Mutating a nanobody against an Actinomadura rubrisoli helix-hairpin-helix protein

The starting nanobody grips two patches of its target, a helix-hairpin-helix domain-containing protein from Actinomadura rubrisoli. CDR3 runs along the arginine-rich N-terminus, CDR2 rests on a largely aromatic surface, and CDR1 reaches both.

Target: MVARRSSRRAEARQLAAADPMSAKQLGIGRRDLPGRSYDDGGLIDVNRVPAEIFTHFSGVTAEKAAHVIAVRTSLGGAFSSVEELMAMVELPPDLLDEVAEYAIIIR

Starting nanobody: QVQLVESGGGLVQSGDSLRLSCTASGRIVSINEAGWYRQAPGKRRELVADIGTGGFTFYADSVKGRFTISRDNTKDTVYLQMNSLKPEDTAVYYCNAELEDSEYEYWGKGTQVTVSS

A model of the two together, with the target as the first chain:
């Protein structure tokens, strides 16, 4: 039997919190990279993925995705939280649950 | 016991379209997340597309722009619209889904898609 995707995301988050270097080496949050063997349940490393990946969130256009990258750069290359990403990029509040479910920030 | 049943596969020519459907057998309350995978002979099963609870979608690079995953909430059915089919799309296609009231994902038995040149 295969654990549900939300449980796999929770396991991946626990690993990333405990061992950020291993999480990065496993490619947690990097659905943009080929050849990953670790199944993280669909997490998105918001500080490392290219702009294209942000268009996978409901209603996010390519233009808005480019704005995410610009804001990330203006913050010194990293968002510190999902709340900061939502507020600084000005994403609709209706997306918060979706972004929070899939977004990961790895130290 | 719940099983997912895929339908809509078949033999088609390059450039054709097919629409796959995935419906649970038995009683299903709600599909939270779902995905389509495929496996060609001698290859590892690969993710084709998935759709998350809020409608977040992801596509493998090899199908992006040609395939569309969607969900019909009124029928608890997940679809894969496959356009501009190519011989390399030939595979057994499997759906999987997690249900709102279960700790586990369920897998279908697969449907064959064969694309001839």
């Amino acid at each position: 039997m295969v654990a549900r995707r939300s449980s796999r995301r929770a396991e991946a988050r626990q690993l990333a919190a405990a061992d950020p270097m291993s999480a990065k080496q496993l490619g947690i949050g990097r659905r943009d990279l080929p050849g990953r063997s670790y199944d993280d349940g669909g997490l998105i490393d918001v500080n490392r993925v290219p702009a294209e990946i942000f268009t996978h969130f409901s209603g996010v256009t390519a233009e808005k995705a480019a704005h995410v990258i610009a804001v990330r750069t203006s913050l010194g290359g990293a968002f510190s939280s999902v709340e900061e990403l939502m507020a600084m990029v000005e994403l609709p509040p209706d997306l918060l649950d979706e972004v929070a479910e899939y977004a990961i920030i790895i130290r | 016991q719940v099983q997912l049943v895929e339908s809509g596969g078949g033999l088609v020519q390059s450039g054709d379209s097919l629409r796959l459907s995935c419906t649970a057998s038995g009683r299903i309350v709600s599909i939270n997340e779902a995905g389509w995978y495929r496996q060609a002979p001698g290859k590892r099963r690969e993710l084709v597309a998935d759709i998350g609870t809020g409608g977040f979608t992801f596509y493998a690079d090899s199908v992006k722009g040609r395939f569309t995953i969607s969900r019909d909430n009124t029928k608890d059915t997940v679809y894969l619209q496959m356009n501009s089919l190519k011989p390399e799309d030939t595979a057994v296609y499997y759906c999987n889904a997690e249900l709102e009231d279960s700790e586990y994902e369920y897998w279908g038995k697969g449907t064959q898609v064969t694309v001839s040149s």

Every structure and outcome here is computed, and no affinity is measured. Numbering is sequential along each chain, and mutations are always in the binder. Each variant is compared with the baseline, the best design so far.

1. Q: Gly55 in CDR2 only grazes target Ser58 and Glu98. Is Gly55Glu predicted to help or harm binding? A: It helps, and joins the baseline. Glu55 packs against target Ser58 and forms a backbone hydrogen bond with it, probably using surface that glycine leaves uncovered.

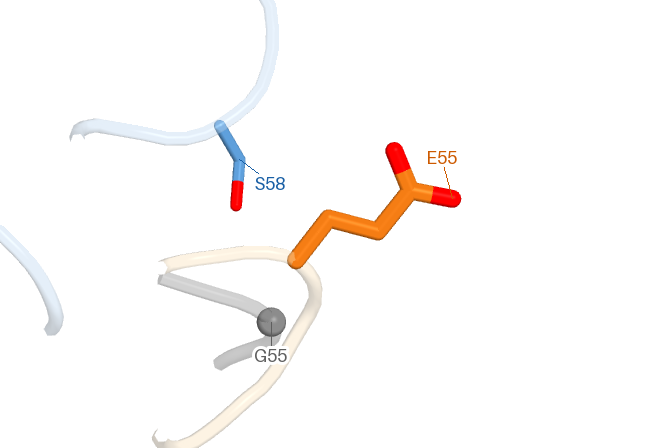
Gly55Glu beside target Ser58, with the old side chain gray, the new one orange and target residues blue. Each close-up shows one of several predicted models, with close polar atoms joined by dashes; the description keeps to bonds found in a majority of the models.

2. Q: Glu105 in CDR3 pairs backbones with target Val2 and forms salt bridges with Arg5 and Arg8. In what direction, if any, does Glu105Asp move predicted binding? A: Sharply downward, with no reliable pose. Aspartate keeps the charge but is one carbon shorter, so reach probably matters.

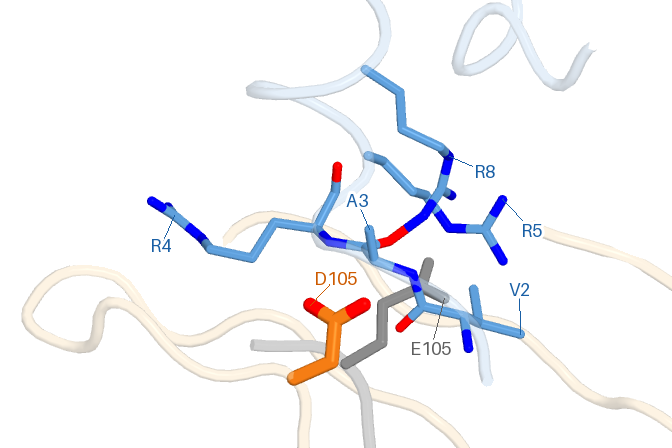
Glu105Asp with target Val2, Arg5 and Arg8.

3. Q: Glu33 in CDR1 packs against target Arg5, forms a salt bridge with Arg9 and hydrogen-bonds to Tyr102. What does Glu33Phe do to modelled binding? A: It impairs it severely, and the binder finds no convincing placement. A nonpolar ring can make neither polar bond, which likely explains the loss.

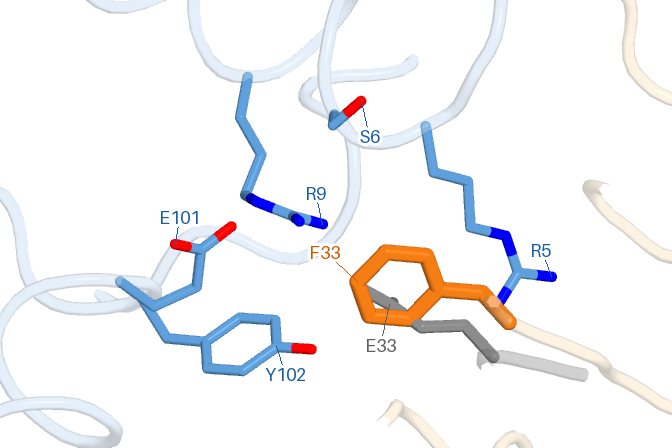
Glu33Phe with target Arg5, Arg9 and Tyr102.

4. Q: Phe56 in CDR2 nestles among target Ile44, His56, Phe57, Glu98 and Tyr102. Should I expect Phe56Val to boost binding? A: No, expect a steep decline, with the pose left uncertain. Valine is hydrophobic but probably too small to fill this pocket.

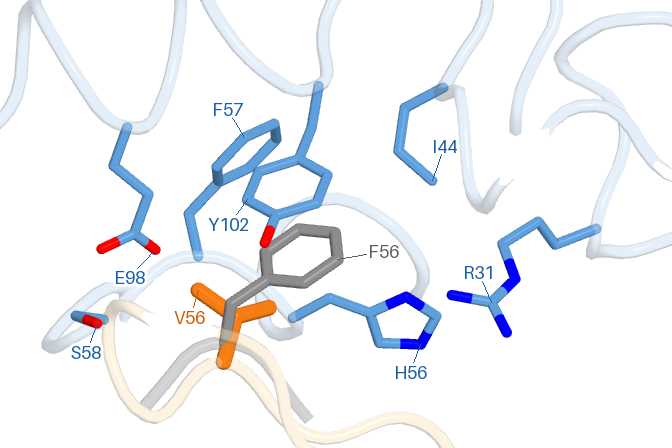
Phe56Val, laid onto the baseline pose, with target Ile44, His56, Phe57 and Tyr102.

5. Q: Thr53 in CDR2 has a backbone hydrogen bond with target Tyr102. Is Thr53Ile predicted to engage the target more strongly? A: Yes, and it is carried forward. Ile53 keeps that bond and packs against target Glu101 and Tyr102. The larger, nonpolar side chain plausibly covers more of this helix.

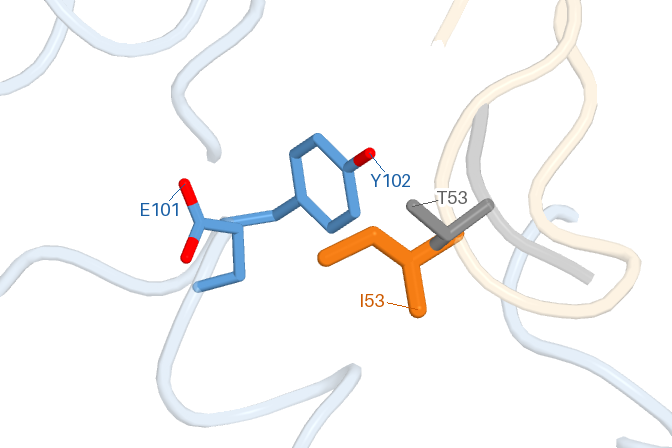
Thr53Ile with target Glu101 and Tyr102.

6. Q: Phe58 in CDR2 lies against target Arg31 and His56. Can Phe58Lys out-bind the baseline in the model? A: No, it falls far short. Lys58 still touches target Arg31 but leaves His56, and binder Asp50 trades its salt bridge with Arg31 for one with Arg5. The lysine's charge sits near target Arg31 and Arg36, so repulsion may contribute in this setting.

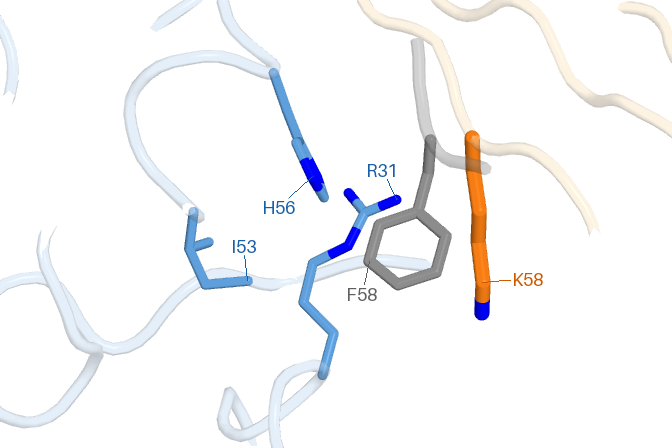
Phe58Lys with target Arg31 and His56.

7. Q: Asn32 in CDR1 brushes target Arg4, Phe56 fills the pocket, and Glu98 in CDR3 forms a salt bridge with target Arg4 and a hydrogen bond to the Arg5 backbone. Are Asn32Ser, Phe56Trp and Glu98Asp together predicted to help or harm? A: They help, and all enter the baseline. Ser32 hydrogen-bonds to target Arg4, Trp56 touches the same pocket residues, and Asp98 moves its salt bridge to target Arg5. A closer fit around these arginines is plausible, but no mutation is isolated.

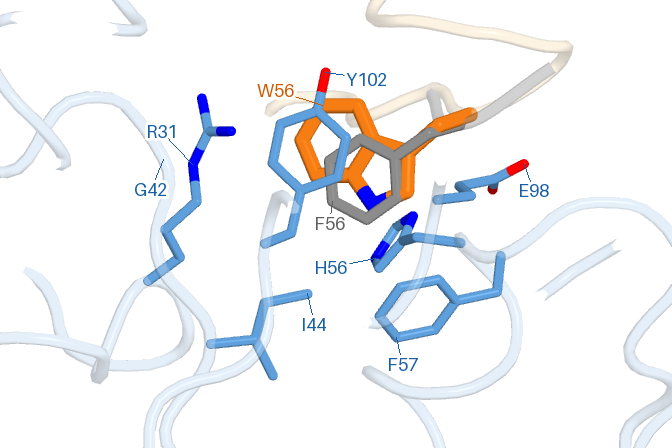
Phe56Trp with target Ile44, His56, Phe57 and Tyr102.

8. Q: Glu33 bonds to target Arg9 and Tyr102, Gly52 in CDR2 skims that tyrosine, and Phe58 rests on target Arg31 and His56. Which way do Glu33Ile, Gly52Leu and Phe58Tyr move predicted binding? A: Far downward, without a dependable pose. Losing the acid at 33 could suffice, as Glu33Phe suggests, though leucine may also crowd the interface.

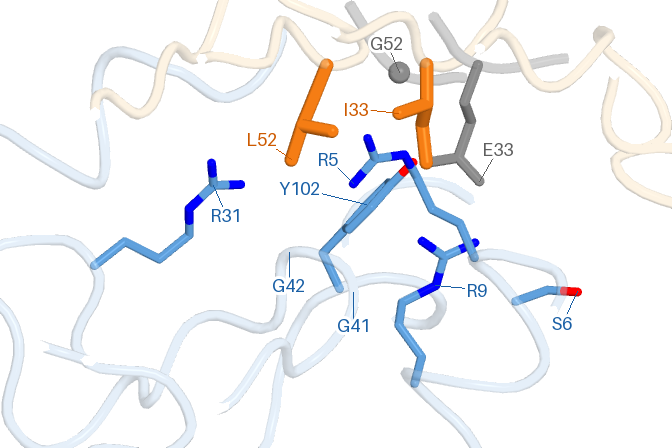
Glu33Ile and Gly52Leu with target Arg5, Arg9, Arg31 and Tyr102.

9. Q: Binder Asp98 packs against target Arg4 and Arg5, holding the latter by a salt bridge and a hydrogen bond. What does Asp98Tyr do to computed binding? A: It greatly impairs it, leaving no trustworthy pose. Glutamate and aspartate both fit here, so a bulky, neutral ring probably suits the arginines poorly.

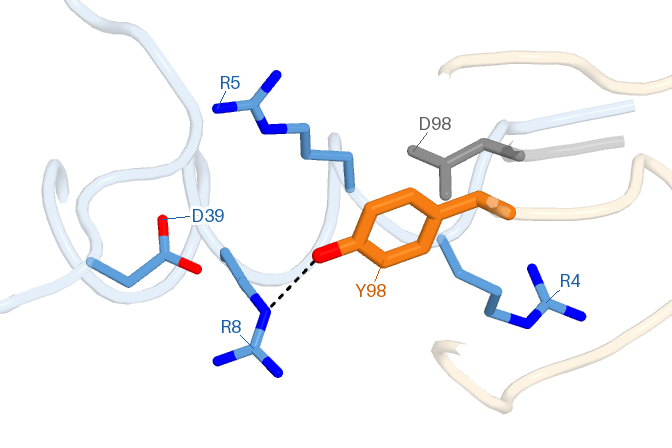
Asp98Tyr with target Arg4, Arg5 and Arg8.

10. Q: Trp56 occupies the pocket of target Ile44, His56, Phe57, Glu98 and Tyr102. Should I expect Trp56Phe to boost binding? A: Yes, a boost is predicted, and phenylalanine stays. It keeps the packing and regains a backbone hydrogen bond with target Glu98, suggesting a better fit for the smaller ring. The gain in variant 7 therefore seems to come from Ser32, Asp98 or both.

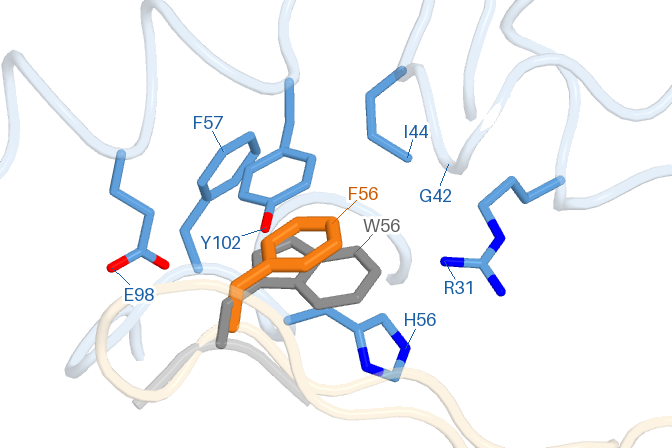
Trp56Phe with target Ile44, His56, Phe57, Glu98 and Tyr102.

11. Q: Phe58 contacts target Arg31 and His56, while Ser102 and Glu103 in CDR3 make backbone hydrogen bonds with target Arg4. Will Phe58Ala, Ser102Tyr and Glu103Lys strengthen modelled binding? A: No, it becomes much weaker, and the pose shifts. Ala58 now meets target Arg5, the new tyrosine meets target Ser6 and Glu101, and Lys103 has no stable partner. Losing both bonds to Arg4 may unseat CDR3, but the three effects cannot be separated.

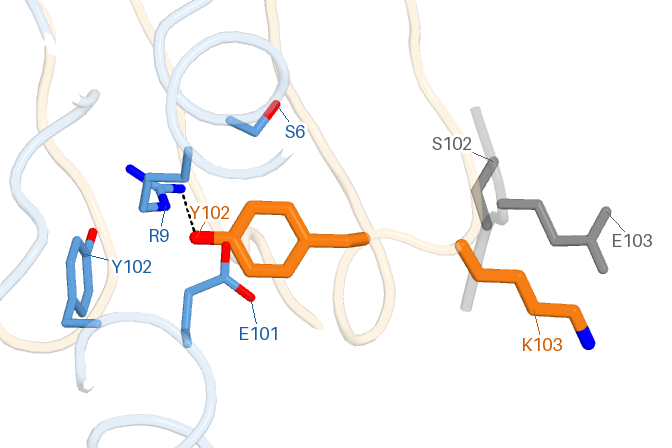
Ser102Tyr and Glu103Lys, with the old binder laid onto the new pose, near target Ser6, Arg9 and Glu101.

12. Q: Gly35 in CDR1 grazes target Arg5, Glu55 holds target Ser58, and Phe56 fills the pocket. Can a variant with Gly35Asp, Glu55Asp and Phe56Ala out-bind the baseline in the model? A: No, it falls short. Asp35 gains a salt bridge with target Arg5, but Asp55 hardly reaches Ser58, and Ala56 touches only target Glu98. The lost packing probably outweighs the new charge pair.

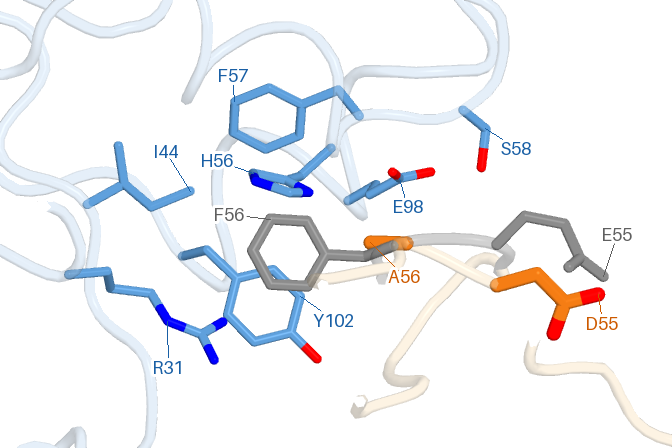
Phe56Ala and Glu55Asp with target Ile44, His56, Phe57, Ser58 and Tyr102.

13. Q: Phe58 leans on target Arg31 and His56. In CDR3, Glu100 brushes target Arg4 and Ser102 has a backbone bond with it. Are Phe58Lys, Glu100Lys and Ser102Arg predicted to help or harm? A: They help, and all are kept. Lys58 now hydrogen-bonds to the backbone of target Arg31 and packs against Arg31 and His56, unlike in variant 6, so its effect seems to depend on context. Lys100 and Arg102 make the same contacts as their predecessors, leaving their contribution unexplained.

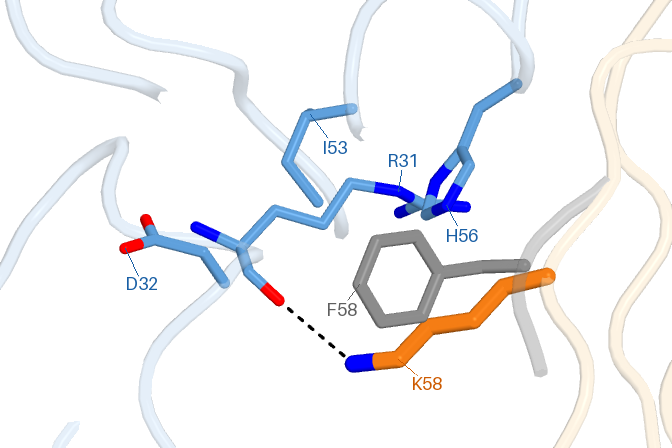
Phe58Lys with target Arg31, Asp32 and His56.

14. Q: Glu55 holds target Ser58, Lys58 engages target Arg31 and His56, and Glu103 pairs backbones with target Arg4. Which way do Glu55Gly, Lys58Phe and Glu103Tyr move predicted binding? A: Steeply downward. Gly55 scarcely meets target Ser58, and Phe58 retains only packing on Arg31. Tyr103 preserves the backbone pairing and touches target Ala3. Undoing the gain of variant 1 likely contributes, though the other mutations may too.

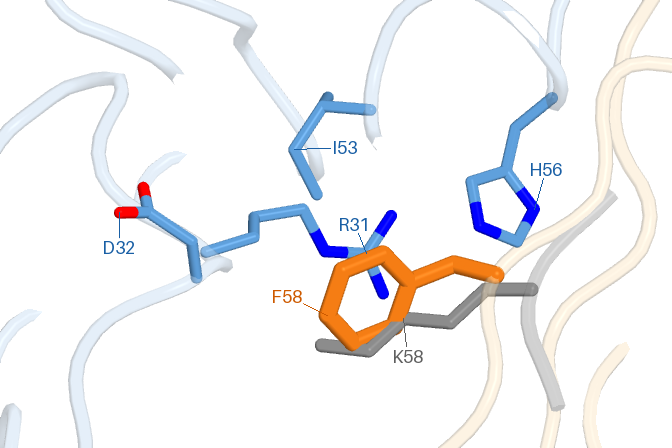
Lys58Phe with target Arg31, Asp32 and His56.

15. Q: Glu103 bonds to target Arg4 backbone to backbone. What does Glu103Lys alone do to computed binding? A: It impairs it. The pairing disappears, the binder shifts, and Ile53 loses its packing on target Glu98 and Glu101. A backbone bond needs no particular side chain, so the cause may be a positive charge at this point along the arginine-rich segment.

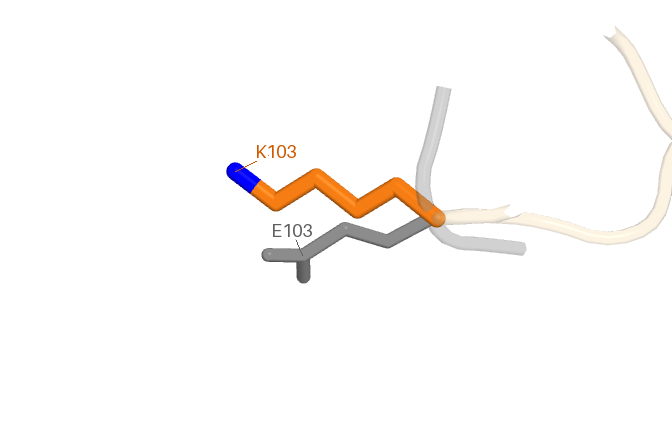
Glu103Lys, with the old binder laid onto the new pose and no target residue close enough to draw.

16. Q: Glu33 bonds to target Arg9 and Tyr102, Ile53 covers target Glu98, Glu101 and Tyr102, and Tyr104 in CDR3 rests on target Met1 and Val2. Should I expect Glu33Leu, Ile53Asn and Tyr104Phe to boost binding? A: No, expect a large decline, with no credible pose. Another nonpolar residue at 33 is the likeliest cause, and asparagine may also sacrifice packing at 53.

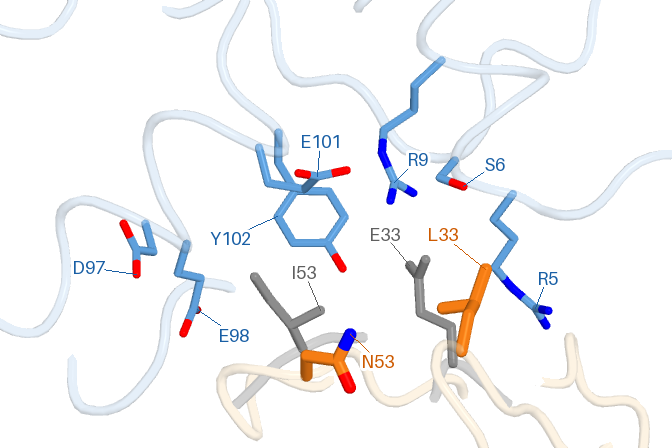
Ile53Asn and Glu33Leu, laid onto the baseline pose, with target Arg9, Glu98, Glu101 and Tyr102.

The best design is variant 13, carrying Asn32Ser, Thr53Ile, Gly55Glu, Phe58Lys, Glu98Asp, Glu100Lys and Ser102Arg. It has a confidently modelled interface and is predicted to bind far better than the start.

Final nanobody: QVQLVESGGGLVQSGDSLRLSCTASGRIVSISEAGWYRQAPGKRRELVADIGIGEFTKYADSVKGRFTISRDNTKDTVYLQMNSLKPEDTAVYYCNADLKDREYEYWGKGTQVTVSS

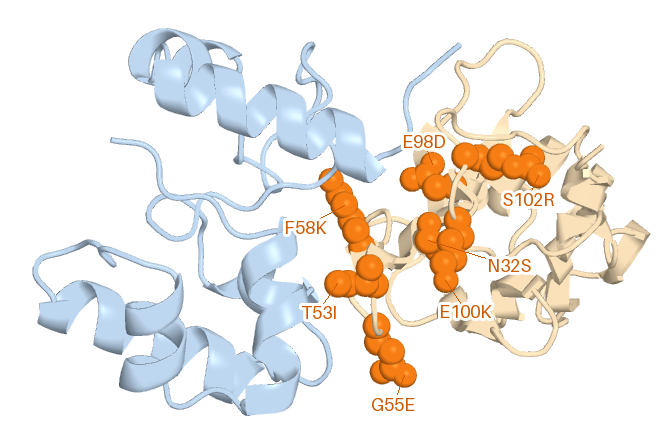
The final complex, with the target pale blue, the binder pale orange and side chains that differ from the start as orange spheres.

Against the target's N-terminal arginines, the predictions favor acids in the binder: glutamate at 33 for Arg9, a carboxylate at 98 for Arg5, and the full length of glutamate at 105 for Arg8. They also favor keeping the backbone pairing of binder Glu103 and Glu105 with target Arg4 and Val2.

In CDR2, they favor phenylalanine at 56 for the pocket around target Ile44, Phe57 and Tyr102, isoleucine at 53 against the neighboring helix, and glutamate at 55 over target Ser58. Lysine at 58 is favored only in the later design, alongside Lys100 and Arg102. The predictions argue against nonpolar residues at 33, small ones at 56, tyrosine at 98, lysine at 103 and aspartate at 105.